# Fitting a nanobody to a DsrE/DsrF-like protein

A phenylalanine on a helix marks this site on the DsrE/DsrF-like family protein of Litorivicinus lipolyticus. Leucines and a threonine precede it, and nearby strands extend the largely nonpolar surface.

Target sequence: MIALVISAPWWERSATKAGLDLAMTLASFDLPFELFIQGQACAMQNRNAPKGHPAKALSSLALYGKSAWFTDTPGDWIEGATLVTAADMNARIRACTQVIRL

Starting nanobody: QVQLVESGGGLVQAGASLRLSCAASGSGLNAINVIMGWYRQAPGKQRELVAAIINVGDITNYADSVKGRFTISRDRAKNMVYLQMNSLKPEDTAVYYCNFVYVTWEERYSSWGQGTQVTVSS

All structures and binding outcomes here were computed, and none was measured. Residues are numbered sequentially along each chain, without an antibody numbering scheme.

Initially, target F29 lay among residues from the binder's framework and all three CDR loops. CDR1 and CDR3 gathered around target T25, while CDR2 reached the strand carrying target Q98 and I100.

## Trial 1

With I35E, T104V and R108K, predicted binding was far weaker, and the start remained the running best. The variant could not be placed reliably. Binder I35 in CDR1 had rested against target T25, L26 and F29, where burying a carboxylate would probably be costly, though the two CDR3 swaps may have contributed.

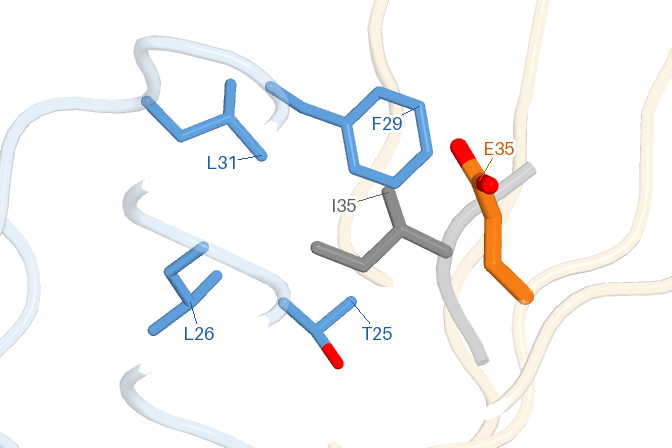
I35E beside target T25, L26 and F29, with the old side chain gray, the new one orange and target residues blue. The close-ups each come from a single predicted structure, whose polar contacts are dashed; the text follows the consensus of the predictions, so the two can differ.

## Trial 2

Together, I32L, N61Y and Y102F were predicted to be harmless but brought no gain, and were not kept. Binder I32 had contacted target A18 and L102, whereas leucine only grazed A18. The larger tyrosine at 61 reached target P32 as well as L31, perhaps offsetting that loss. Either ring at 102 merely brushed target T25.

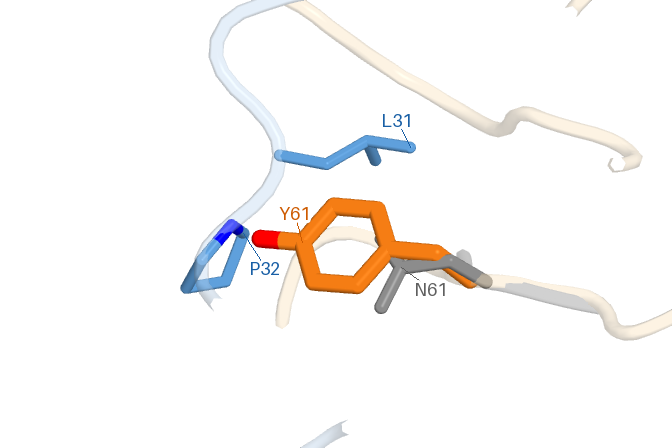
N61Y with target L31 and P32.

## Trial 3

N99V alone made a better predicted binder, which became the running best. At the base of CDR3, asparagine had scarcely reached target F29, while valine settled against it. Replacing a polar amide with a small hydrocarbon probably gave the aromatic ring a more suitable neighbor.

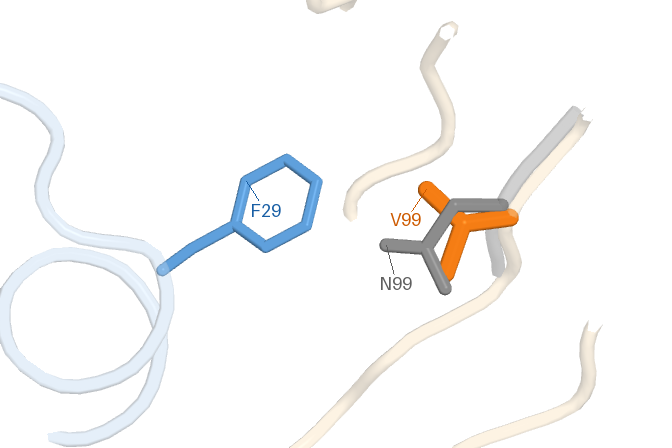
N99V beside target F29.

## Trial 4

Y102L was predicted to be harmful and was dropped. Both side chains only skimmed target T25. Elsewhere, hydrogen bonds to target T25 and D21 appeared, while binder I32 lost target A18. These contacts do not clearly explain the decline.

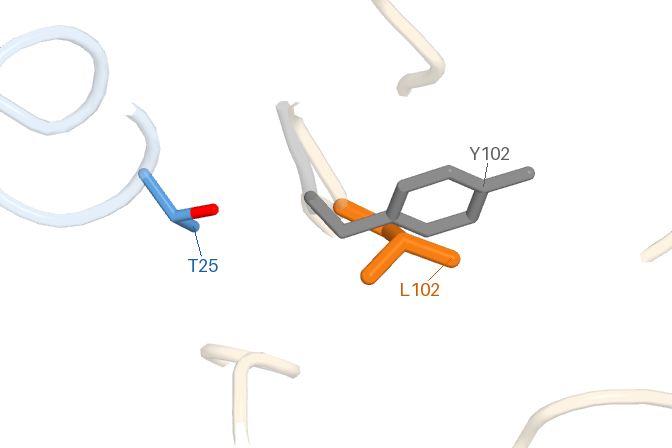
Y102L next to target T25.

## Trial 5

The variant with I59M, V99A and R108A was predicted to bind worse and was set aside. Methionine lost target I2, alanine at 99 fell short of target F29, and removing arginine ended a hydrogen bond to target S28. Binder I35, Y39 and L49 also left F29, so thinner coverage of that ring may have mattered.

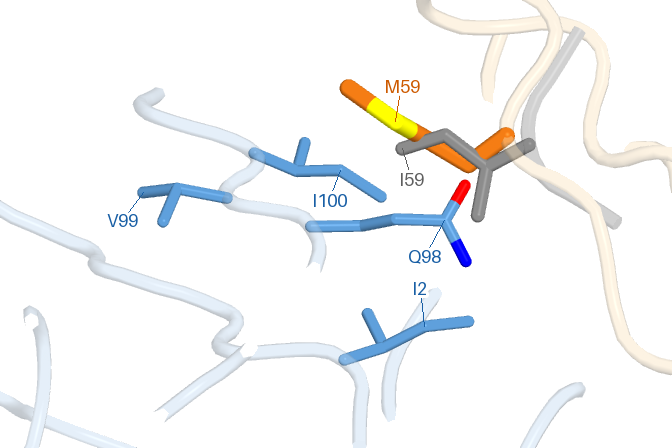
I59M among target I2, Q98 and I100.

## Trial 6

I54L, G57N and V99N made binding much less likely, by the model, and were discarded. In CDR2, leucine at 54 kept target L26 but lost L31 and I100, while position 57 had no stable contact either way. V99N undid the earlier gain against target F29, a plausible part of the cost.

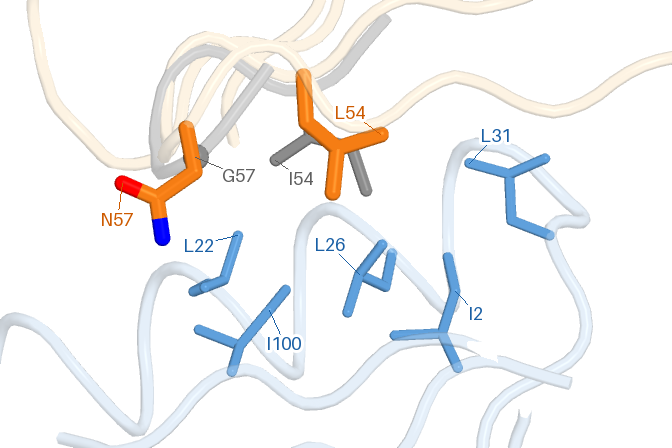
I54L and G57N with target L26, L31 and I100.

## Trial 7

Predicted binding was stronger with I59H, V101M and S110T, and all three entered the running best. Histidine gave up target I2 but added a hydrogen bond to Q98 while still lying against Q98 and I100. A polar ring may suit that mixed strand surface. Methionine retained target F29, and position 110 remained without a steady partner. Binder I35 and I54 also gained target L22, but no single swap can take the credit.

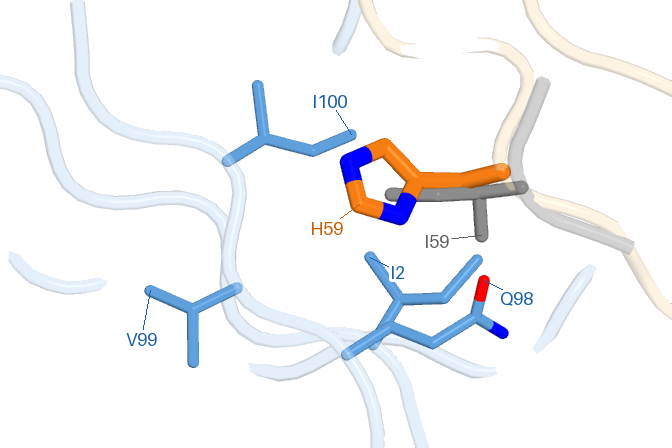
I59H near target I2, Q98 and I100.

## Trial 8

V56W, T60E and T104M gave a far poorer predicted binder and were not retained. Tryptophan reached target L102 in addition to I100, and glutamate preserved the backbone hydrogen bond to target Q98. Methionine loosened threonine's contact with target D21, while binder W105 left target K56 and A57. The added bulk may have unsettled the loops.

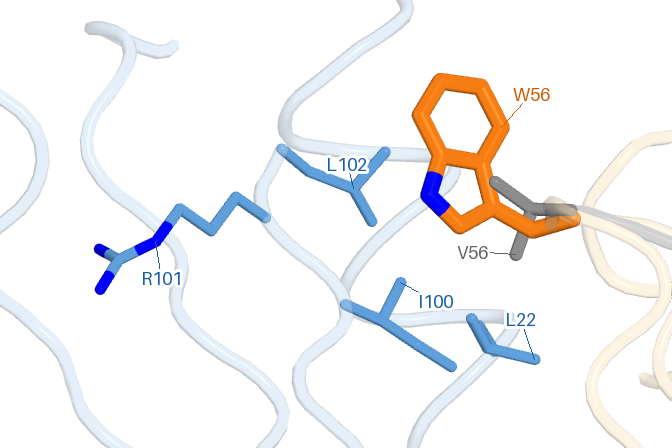
V56W beside target L22, I100 and L102.

## Trial 9

M101K, V103L and R108K weakened predicted binding, so the running best stood. Lysine at 101 kept target F29 and hydrogen-bonded to the S28 backbone, leucine added contact with S28, and lysine at 108 bonded to target Y64. These gains do not explain the result, although stripping water from a charge beside F29 could have outweighed them.

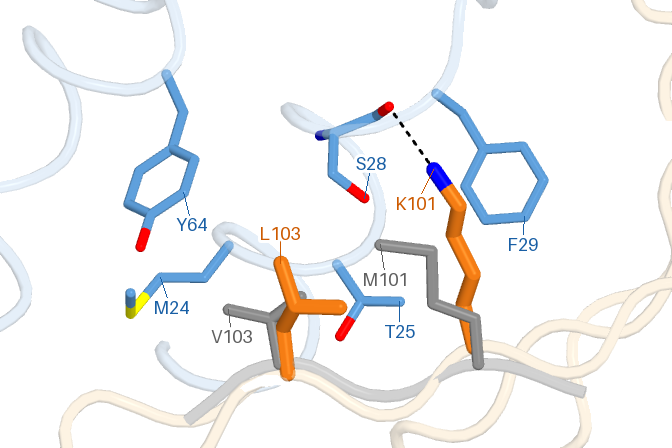
V103L and M101K with target T25, S28, F29 and Y64.

## Trial 10

On its own, T104I was predicted to be harmful and was left behind. Threonine had sat against target D21, whereas isoleucine only grazed D21 and K17. Binder I35 and I54 also lost target L22. A small polar side chain probably fits this charged edge better than a larger hydrophobic one.

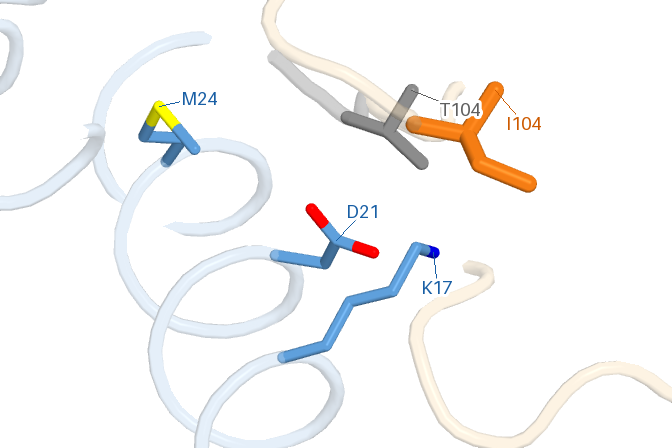
T104I near target K17, D21 and M24.

## Trial 11

With I54P, Y102D and V103T, the design was far less likely to bind, by the model, and was abandoned. No dependable binding arrangement emerged. Binder I54 had covered target L22, L26 and I100, and V103 had met target M24, T25 and Y64. Proline may have distorted CDR2, and the more polar CDR3 may have matched the helix poorly.

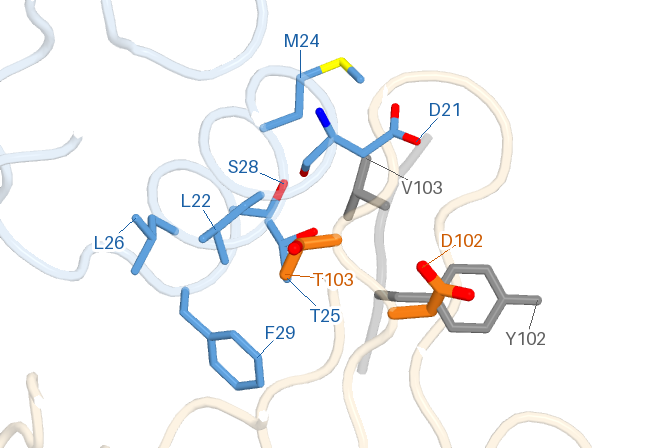
V103T and Y102D, laid onto the earlier design's pose, with target D21, M24 and T25.

## Trial 12

I32D, T60I and V103G were predicted to be very harmful together and were not adopted. Aspartate lost the nonpolar contacts with target A18 and L102. Glycine gave up valine's fit against target M24, T25 and Y64. The backbone hydrogen bonds from binder positions 60 and 103 survived, suggesting that they could not make up for lost side-chain packing.

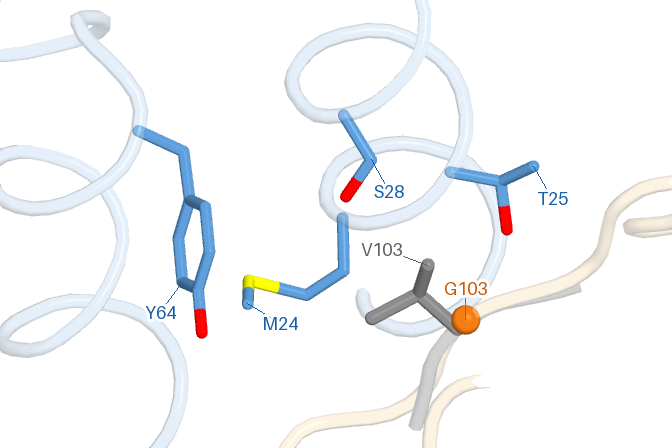
V103G beside target M24, T25 and Y64.

## Trial 13

W105L left predicted binding about the same, and tryptophan stayed. The large CDR3 ring had spread over target H53, K56, A57 and S60, while leucine met M24 and A57. This patch apparently accepted either hydrophobic side chain.

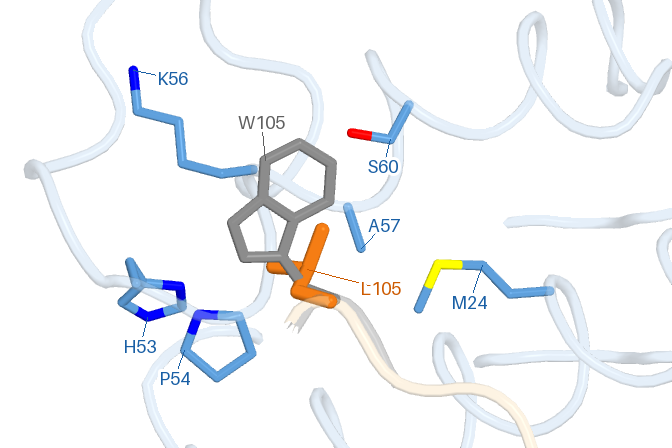
W105L with target M24, H53, K56, A57 and S60.

## Trial 14

H59I, V103L and R108K produced a poorer predicted binder, which was dropped. Isoleucine regained target I2 but forfeited the hydrogen bond to Q98. Leucine kept valine's partners, and position 108 had no lasting contact before or after. Binder N33 lost its backbone hydrogen bond to target T25. The missing bonds may have mattered, though V103L and R108K had also featured in trial 9.

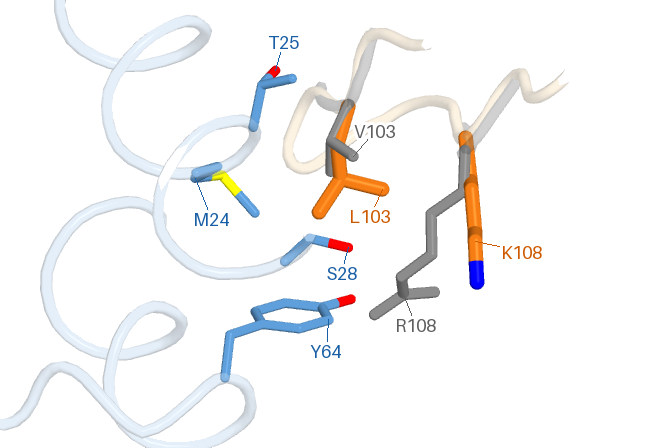
V103L and R108K near target M24, T25 and Y64.

## Trial 15

The combination of I54L, E106R and R108H was predicted to bind better and became the running best. Leucine held target L22 and L26 but lost I100, position 106 still had no steady partner, and histidine just brushed target Y64. The contacts leave the gain unexplained. I54L, part of the setback in trial 6, was evidently acceptable in this company.

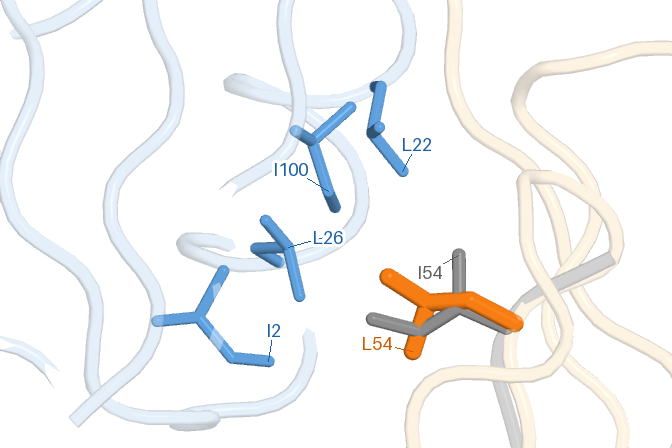
I54L among target I2, L22, L26 and I100.

## Trial 16

Predicted binding was much weaker after N33F, I35V and H59L, and none was kept. The variant's placement was too uncertain to assign contacts. Binder N33 had lain against target D21 and L22, I35 against the helix leucines, and H59 had hydrogen-bonded to target Q98. Phenylalanine may have crowded the helix and valine underfilled its space, while leucine's side chain cannot form that bond.

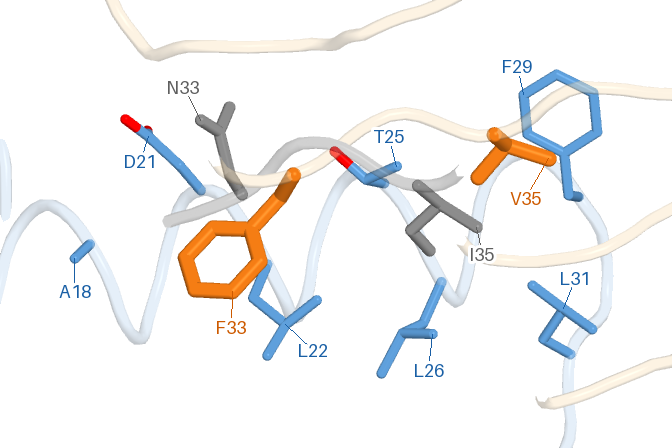
I35V and N33F with target D21, L22, T25 and L26.

## Trial 17

I35F alone made a far poorer predicted binder, so isoleucine remained. Phenylalanine kept target T25 and L31 and reached F29, but lost L22 and L26. The rigid ring probably could not fit where the branched side chain had, so hydrophobicity alone appeared insufficient.

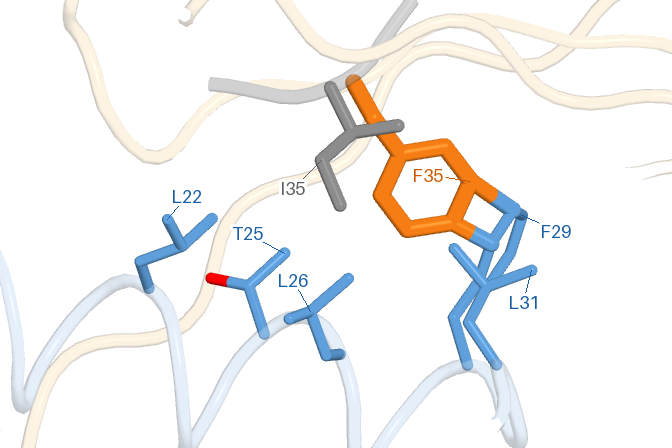
I35F beside target L22, T25, L26, F29 and L31.

## Trial 18

I32L, T60Y and N61V were jointly predicted to be helpful and were carried forward. Leucine extended position 32 from target A18 to L22 and L102. Tyrosine kept the backbone hydrogen bond to target Q98 and also leaned against that residue, while valine traded target L31 for P32. Broader packing may explain the gain, but I32L had made less contact in trial 2, so its fit seemed to depend on context.

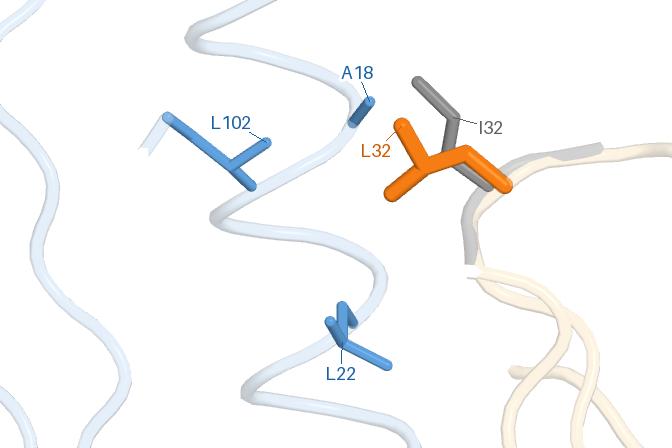
I32L with target A18, L22 and L102.

## What the predictions favor

The trial 18 design was the best overall and was predicted to bind far better than the start, with a confidently modelled interface. It carried I32L, I54L, I59H, T60Y, N61V, N99V, V101M, E106R, R108H and S110T.

Final sequence: QVQLVESGGGLVQAGASLRLSCAASGSGLNALNVIMGWYRQAPGKQRELVAAILNVGDHYVYADSVKGRFTISRDRAKNMVYLQMNSLKPEDTAVYYCVFMYVTWREHYTSWGQGTQVTVSS

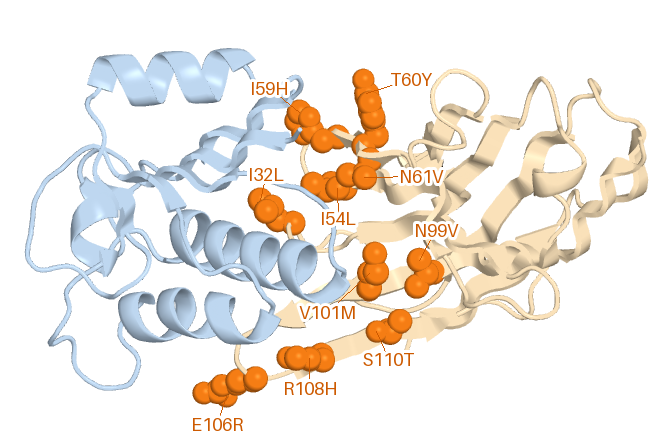
The final complex, with the target pale blue, the binder pale orange and side chains that differ from the start as orange spheres.

The predictions favor aliphatic side chains at binder positions 32, 35 and 54, covering target A18, L22 and L26. Near target F29, they prefer valine to asparagine at binder position 99, although M101 and T110 made the final contacts with that ring. Binder V103 pairs compact packing with a backbone hydrogen bond to target T25, while binder H59 and Y60 hydrogen-bond to target Q98. Small, polar T104 suits target D21, and binder position 105 accepts tryptophan or leucine.

Single swaps argue against phenylalanine at binder position 35, leucine at 102 and isoleucine at 104. Grouped swaps warn, less certainly, against charge at 32, 35 or 101, proline at 54, and replacing the valine at 103.